Fitting a nanobody to a patch of glutamates and tyrosines

A surface that mixes acidic side chains, aromatic rings and exposed backbone asks a lot of a binder, which has to cover the greasy parts without leaving polar groups buried and unpaired. The target here, a carboxypeptidase-like regulatory domain-containing protein from Bacteroidota, posed that problem for a 125-residue nanobody. All the structures and changes in binding described were predicted, not measured.

Target sequence: MSTFFSLYKFALYFAMLFNAGAATEASGLITDGKSKEPLSNVYVYTVKAEEETLSNDKGNFKLLSWQALPVTIVFEKNGYKSKRISLKQDEKNIRVLLEPN

Starting nanobody: QVQLVESGGGLVQAGGSLRLACIASGRTVGLLRMAWFRQAPGKEREFVAAISLYRDRTYYGESVKGRFTISRDNAKNTVYLQMNRLKPEDTAVYFCAAAGPTAGRLSDEEWFDFWGQGTQVTVSS

The predicted pose of the binder on its target:
């Protein structure tokens, strides 16, 4: 019973991933535009939806969006000018430079 | 690790107001993405409202937009849902949910790691 239910739930989860429409990925590295140092805790979000994340200690981020393309992504951190990009397809090596105020 | 306790549910007449509270312990709400979901009898759980980590950006389900307001009080480690102009269709068990800053949608329950036990809201005609 539990093995059968586990396989069933796995199949439903797998089917949901393929049938829910592919998420579009935006991932990459965020750095200070002057020092080139990685920036952690940069807030990364889509303008029109509830999709959001933070950059990690190494300045890396990964954001997923299920919205119709193109999607506007905003990068914000106190002490820096905000930045926007337009995501038109999966982009896995985005280099984001934030300029200090 | 995070425990969530909802309160403020009850019986109210249509057109009335209620304020739900979700008190968190184990981690500050200022470090959590917080949301309210609800489930009416015989229906799937649906998204109600969410508040983001940054600048307290807020998001609402279409059926509650303009009537409900989510807010956060970091000093009390509490998230609130102010529900105005209540309708019988708002009758449901309301759940508080929380997640860290991982990728995902705030409107999709699968991205939330911590859940409260729920509080019943009943809106009579």
């Amino acid at each position: 019973m539990s093995t059968f239910f586990s396989l069933y739930k796995f199949a439903l989860y797998f089917a949901m991933l393929f049938n829910a429409g592919a998420a579009t990925e935006a991932s990459g590295l965020i750095t200070d535009g002057k020092s080139k140092e990685p920036l952690s805790n940069v807030y990364v979000y889509t303008v029109k939806a509830e999709e959001e994340t933070l950059s990690n200690d190494k300045g890396n981020f990964k954001l997923l969006s299920w919205q119709a393309l193109p999607v506007t992504i905003v990068f914000e951190k106190n002490g820096y000018k905000s930045k926007r990009i337009s995501l038109k397809q999966d982009e896995k090596n985005i280099r984001v430079l934030l300029e200090p105020n | 690790q995070v425990q969530l306790v909802e309160s403020g549910g009850g019986l109210v007449q249509a057109g009335g107001s209620l304020r739900l509270a979700c008190i968190a312990s184990g981690r500050t709400v200022g470090l959590l993405r917080m949301a309210w979901f609800r489930q009416a009898p015989g229906k799937e759980r649906e998204f109600v409202a969410a508040i983001s980590l940054y600048r307290d950006r807020t998001y609402y389900g279409e059926s509650v937009k303009g009537r409900f307001t989510i807010s956060r009080d970091n000093a009390k480690n509490t998230v609130y849902l102010q529900m105005n102009r209540l309708k019988p269709e708002d009758t449901a068990v309301y759940f508080c949910a929380a997640a860290g800053p991982t990728a995902g949608r705030l409107s999709d329950e699968e991205w939330f790691d911590f859940w409260g036990q729920g509080t019943q809201v009943t809106v009579s005609s």

Numbering runs sequentially along each chain, with no antibody scheme. In each round, a script changed the template, meaning the best nanobody so far.

Round 1 combined p.Ser52Met and p.Tyr54Asp in the binding loop CDR2 with p.Ser107Glu in CDR3. Ser52 had hydrogen-bonded to target Tyr43, Tyr54 had rested on target Tyr43 and Glu76, and Ser107 had hydrogen-bonded to target Glu50. Against the template, predicted binding was worse. No reliable pose emerged. Adding acids near glutamates may have caused repulsion, but no single change could be blamed.

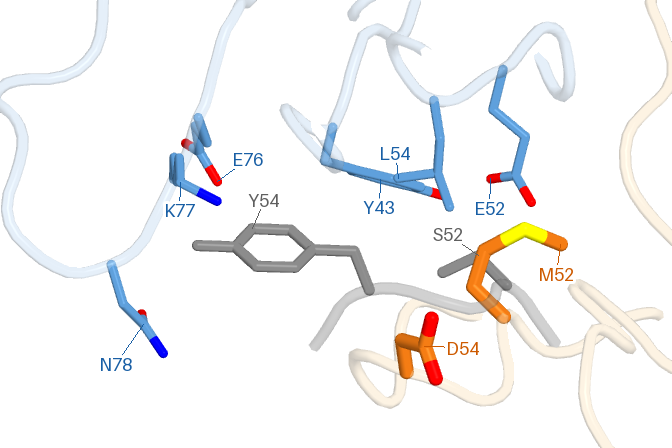
Changes p.Tyr54Asp and p.Ser52Met, laid onto the template's pose near target Tyr43 and Glu76, with old side chains gray, new ones orange and target residues blue. Each close-up shows one of several predicted models, with close polar atoms joined by dashes; only those that persist from model to model count as bonds in the text.

Round 2 tried p.Arg105Leu in CDR3, where the arginine had lain against target Glu51 and Trp66. The change pushed predicted binding downward. The variant could not be placed with confidence, though losing a positive charge beside an acidic loop was a plausible cost.

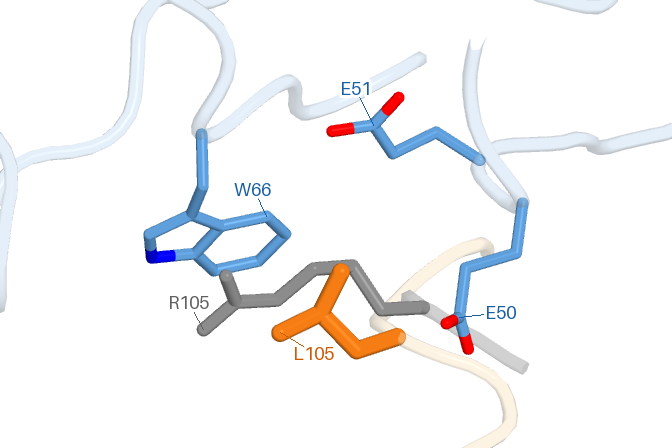
Change p.Arg105Leu with target Glu50, Glu51 and Trp66.

Round 3 brought together p.Ser52Gly, p.Tyr54Asp and p.Ala103Leu. Ser52 and Tyr54 had both met target Tyr43, Tyr54 also reaching Glu76, while Ala103 in CDR3 had touched target Leu64. Once these changes were made, the modelled interaction was undermined. With no trustworthy pose, their effects could not be separated.

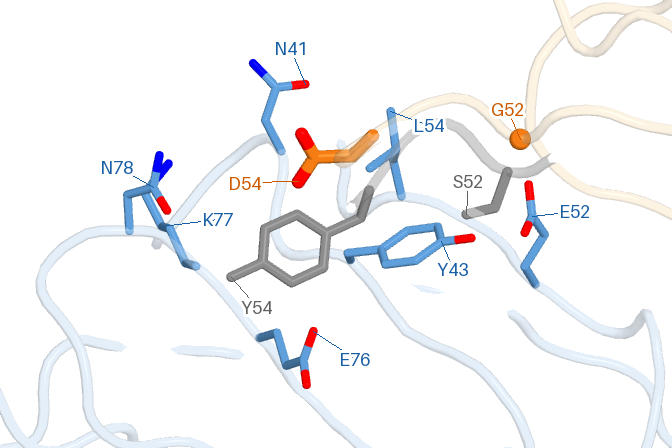
Changes p.Tyr54Asp and p.Ser52Gly near target Tyr43, Glu52 and Glu76.

Round 4 made p.Tyr54Arg, replacing the ring that had rested on target Tyr43 and Glu76. The outcome was a large predicted gain in binding, and this variant became the template. Arg54 kept the Tyr43 contact. Binder Leu53 gained packing on target Glu52, and binder Arg55 on target Tyr45, while binder Tyr59 and Arg105 let go of target Ala49 and Glu51, respectively. Positive charge probably suited this acidic surface, although Arg54 itself showed no salt bridge.

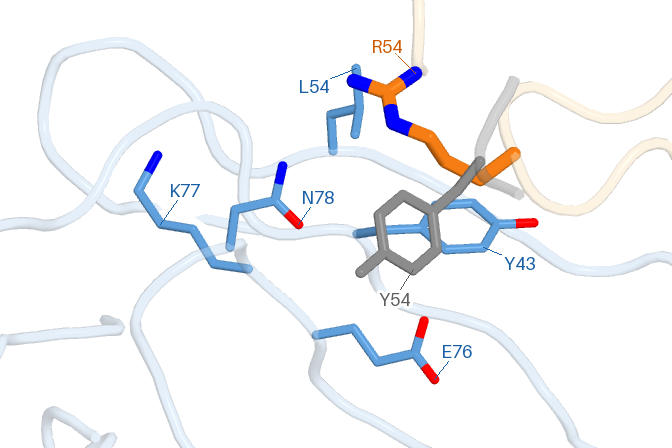
Change p.Tyr54Arg beside target Tyr43, Leu54 and Glu76.

Round 5 tested p.Arg55Ile in CDR2. Arg55 had lain across target Tyr43 and Tyr45 and formed a salt bridge with Glu76. Compared with the template, the variant was expected to bind less well. Isoleucine kept both tyrosines but lost the salt bridge, a likely cost. Binder Leu32 also took over from Leu53 against target Tyr43 and Glu52.

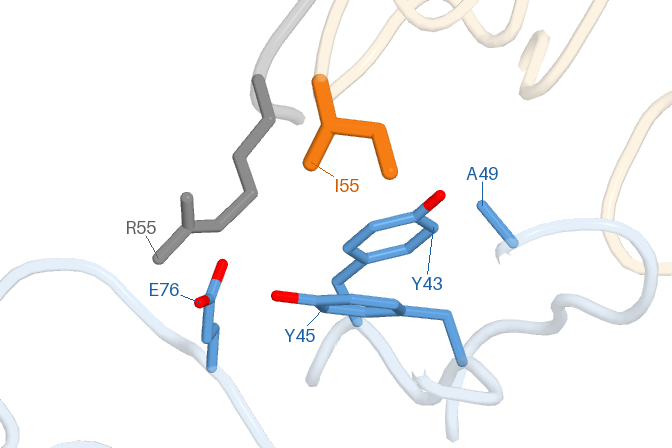
Change p.Arg55Ile with target Tyr43, Tyr45 and Glu76.

Round 6 introduced p.Arg57Leu in CDR2. Arg57 had leaned on target Tyr45 and hydrogen-bonded to the backbone of Thr46 and Ala49. This drove predicted binding sharply downward. Leu57 made no lasting contact, although binder Tyr59 regained target Ala49. A leucine side chain cannot donate hydrogen bonds, and in this variant nothing appeared to replace them.

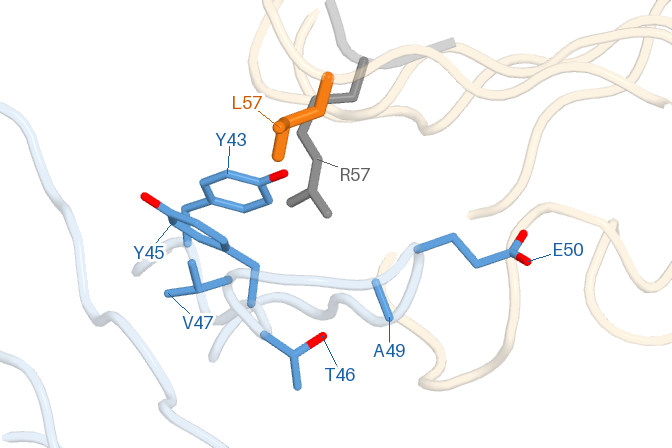
Change p.Arg57Leu near target Tyr45, Thr46 and Ala49.

Round 7 made p.Ser52Pro, at a serine that in this template only grazed target Tyr43 and Glu52. With proline in place, the modelled interaction was severely weakened. No dependable pose was found. Proline restricts the backbone and lacks an amide hydrogen, so it may have distorted CDR2.

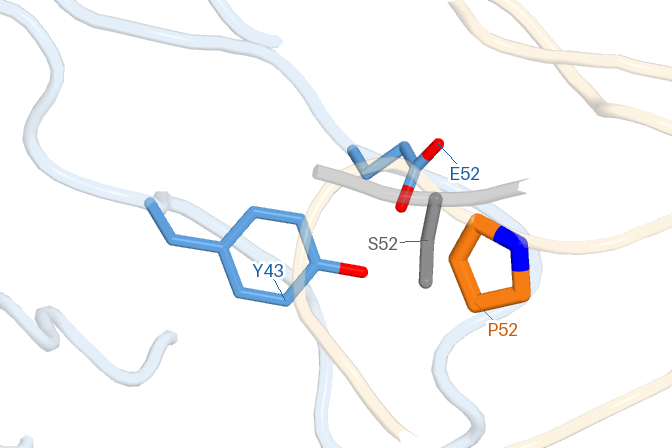
Change p.Ser52Pro beside target Tyr43 and Glu52.

Round 8 combined p.Arg33Gly, p.Arg57Pro and p.Ser107Leu. Arg33 in CDR1 had formed a salt bridge with target Glu52, Arg57 had held target Tyr45 and the nearby backbone, and Ser107 had brushed target Glu50. The result was a large loss of predicted binding. The pose was uncertain, and lost charge or altered loop shapes could each have contributed.

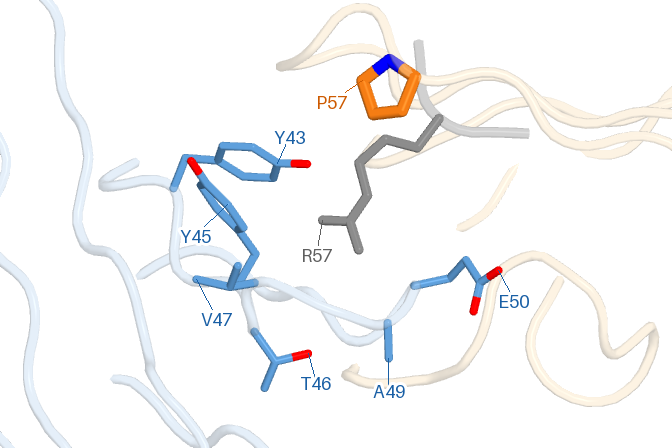
Change p.Arg57Pro with target Tyr45, Thr46 and Ala49.

Round 9 tried p.Ile51Glu, at a CDR2 residue with no stable target contact. Set against the template, predicted binding was far worse. There was no reliable pose to explain why. This position usually faces the nanobody's core, where a charge would be costly to bury.

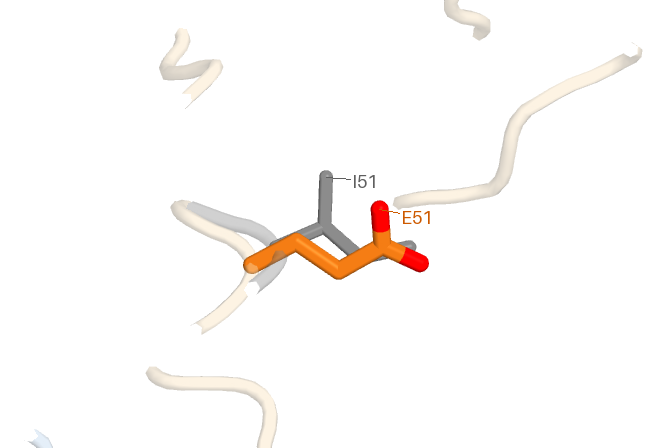
Change p.Ile51Glu, laid onto the template's pose, with no target residue close enough to draw.

Round 10 tested p.Met34Ala in CDR1, where methionine had no persistent contact with the target. The change sent predicted binding steeply downward. Alanine made no such contact either, so the interface offered no explanation. A smaller side chain may have altered the packing beneath the loop in this template.

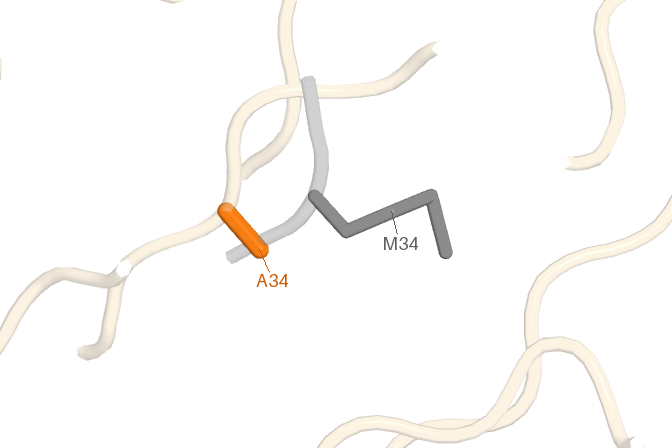
Change p.Met34Ala, with no target residue near enough to show.

Round 11 made p.Ala103Leu alone, where alanine had nestled against target Leu63 and Leu64. Once it was made, the computed interaction was weaker. Leu103 held no steady contact, although binder Arg54 gained a backbone hydrogen bond to target Tyr43. Leucine was probably too bulky for the spot, despite its greasy neighbors.

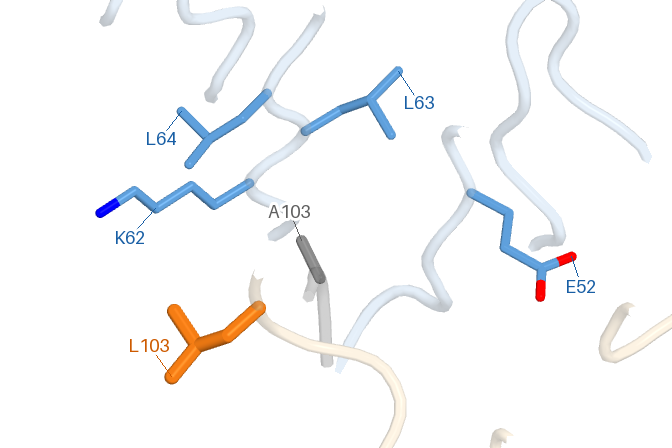
Change p.Ala103Leu near target Leu63 and Leu64.

Round 12 joined p.Ile51Val, p.Leu53Lys and p.Leu106Gln. Ile51 had made no lasting contact, Leu53 in CDR2 had covered target Tyr43, Glu52, Thr53 and Leu54, and Leu106 in CDR3 had held target Glu50 through packing and a backbone hydrogen bond. The outcome was a predicted loss of binding. Gln106 added a hydrogen bond to Glu50, but the pose shifted, Lys53 kept only target Tyr43 and Leu54, and binder Arg55 lost target Tyr45 and Glu76. Those losses may have outweighed the new bond.

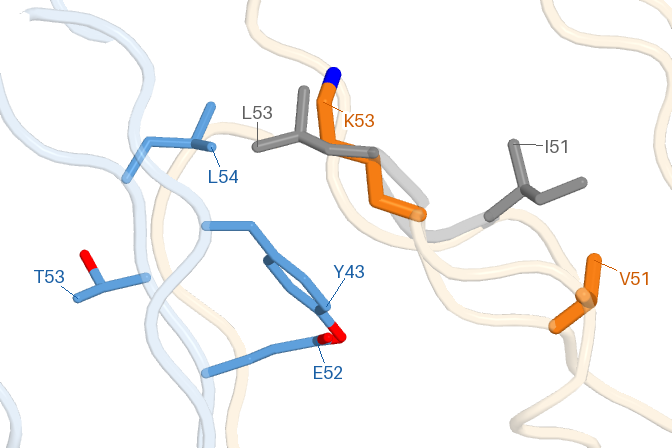
Changes p.Leu53Lys and p.Ile51Val with target Tyr43, Glu52, Thr53 and Leu54.

Round 13 applied p.Arg105Leu to the current template, where Arg105 lay against target Trp66. Relative to that template, expected binding was worse. Leucine kept Trp66 and added target Glu50, while binder Arg54 reached target Leu54. The extra packing apparently did not make up for putting a nonpolar group beside an acid in place of a positive one.

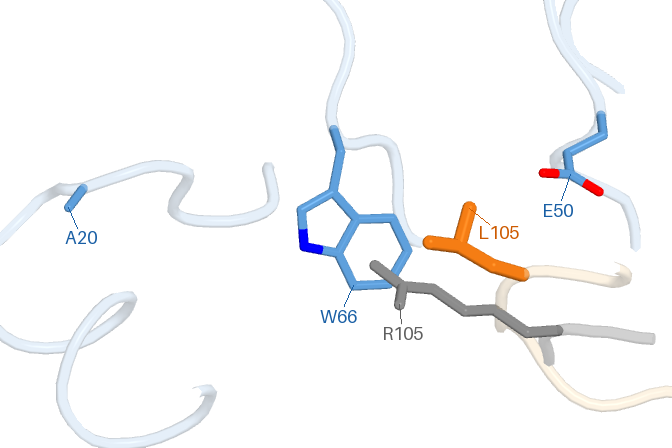
Change p.Arg105Leu beside target Ala20, Glu50 and Trp66.

Round 14 combined p.Met34Ala, p.Arg57Leu and, in CDR3, p.Phe112Tyr. Of the old residues, only Arg57 had steadily engaged the target, at Tyr45 and the backbone of Thr46 and Ala49. Together the changes pushed predicted binding strongly upward, and all three entered the template. None of the new side chains made steady contact, but the pose shifted. Binder Leu32 settled onto target Tyr43, Glu52 and Thr53 as binder Leu53 withdrew from the first two.

Both p.Met34Ala and p.Arg57Leu had fared far worse alone, so their effects depended on context. Tyr112 was never tested separately and could not be given the credit. Nor were Leu32's new contacts a sufficient explanation, since they had also appeared in rounds 5 and 12. The combination may have allowed the loops to sit differently.

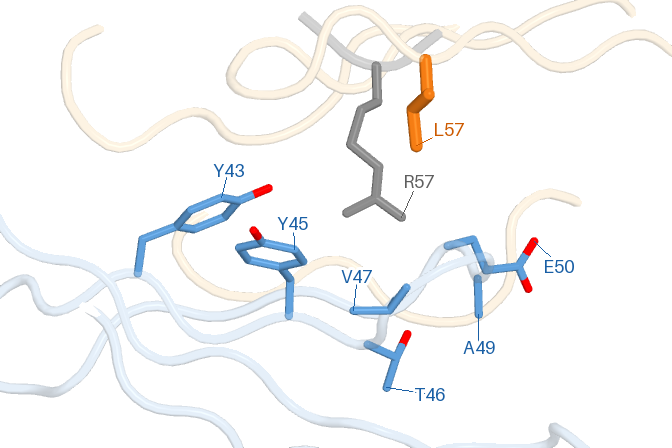
Change p.Arg57Leu with target Tyr43, Tyr45, Thr46 and Ala49.

Round 15 tried p.Ser52Gly alone, at a serine now hydrogen-bonded to target Glu52. With glycine there, the modelled interaction was badly undermined. No convincing pose remained. Losing the hydroxyl, loosening the loop or both could have been responsible.

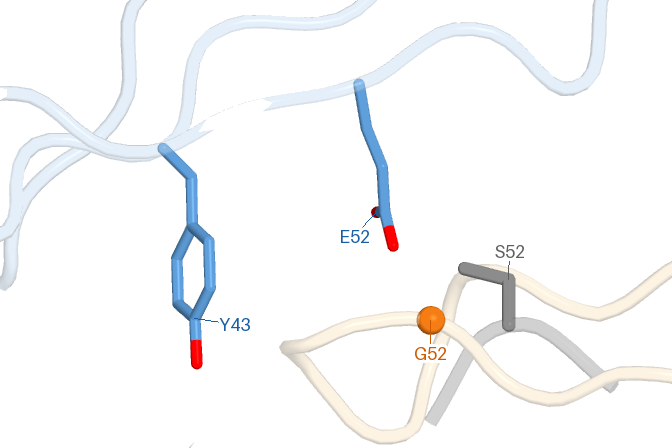
Change p.Ser52Gly near target Tyr43 and Glu52.

Round 16 made p.Leu32Ile in CDR1, where leucine had spanned target Tyr43, Glu52, Thr53 and Leu54. The outcome was a large drop in predicted binding. Isoleucine kept the other contacts but lost Tyr43. It branches closer to the backbone than leucine does, which suggested that shape mattered here as well as greasiness.

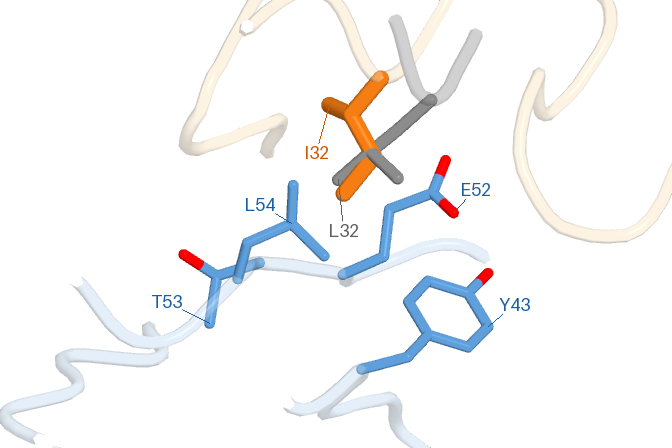
Change p.Leu32Ile with target Tyr43, Glu52, Thr53 and Leu54.

Round 17 tested p.Gly104Ile in CDR3, where glycine had only skimmed target Glu50 and Trp66. Against the template, the variant was predicted to bind far worse. In a shifted pose, Ile104 and Leu106 made backbone-to-backbone hydrogen bonds with target Glu52 and Glu50, respectively, and binder Arg33 formed a salt bridge with Glu52. However, binder Leu32 lost target Tyr43, Glu52 and Thr53. The added bulk probably displaced packing that was worth more than the new bonds.

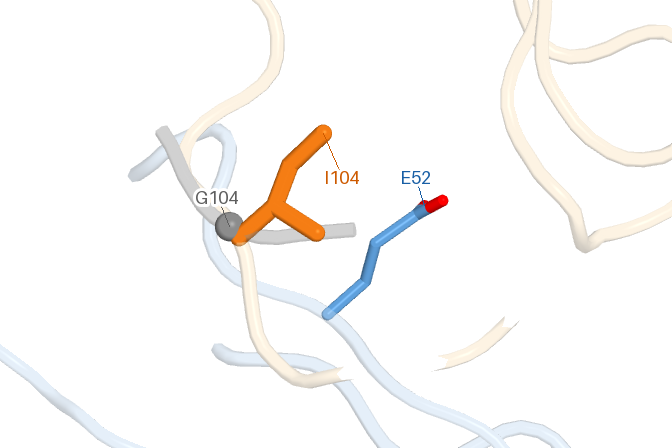
Change p.Gly104Ile beside target Glu52, with the old binder laid onto the new pose.

The best design was the one from round 14, carrying p.Met34Ala, p.Tyr54Arg, p.Arg57Leu and p.Phe112Tyr. It was predicted to bind far better than the starting nanobody, and its interface was modelled with confidence.

Final sequence: QVQLVESGGGLVQAGGSLRLACIASGRTVGLLRAAWFRQAPGKEREFVAAISLRRDLTYYGESVKGRFTISRDNAKNTVYLQMNRLKPEDTAVYFCAAAGPTAGRLSDEEWYDFWGQGTQVTVSS

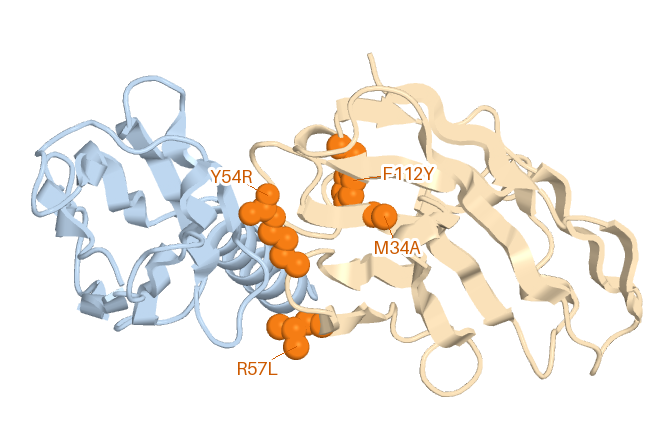
The whole final complex, with the target pale blue, the binder pale orange and side chains that differ from the start as orange spheres.

For this target, the predictions favored well-fitted nonpolar packing flanked by arginines and hydrogen bonds. In CDR1, that meant leucine at 32, covering target Tyr43 and the strand from Glu52 to Leu54, with Arg33 bonding to the backbone of target Glu50. In CDR2, it meant a small serine at 52 bonding to target Glu52, and arginines at 54 and 55 against target Tyr43. In the final model, Arg55 also touched target Tyr45 and, instead of pairing with Glu76, bonded to the Thr46 and Ala49 backbone. Taking over that role may have made binder Arg57 dispensable.

In CDR3, the favored arrangement had Pro101, Thr102 and Ala103 hydrogen-bonding along the target strand from Glu52 to Leu54, with positions 103 and 104 kept small. Binder Arg105 lay on target Trp66 and bonded to the backbone of Ala20, binder Trp111 covered target Leu64 and Trp66, and binder Leu106 joined CDR2's Tyr59 against target Glu50.

The predictions disfavored greasy replacements for the binder's arginines at 55 and 105, glycine or proline at 52, isoleucine at 32 and bulk at 103 or 104. Every variant with an added acid also fared worse, though only p.Ile51Glu was tested alone. Extra contacts did not guarantee better predicted binding, and Ala34, Leu57 and Tyr112 were supported only as a set.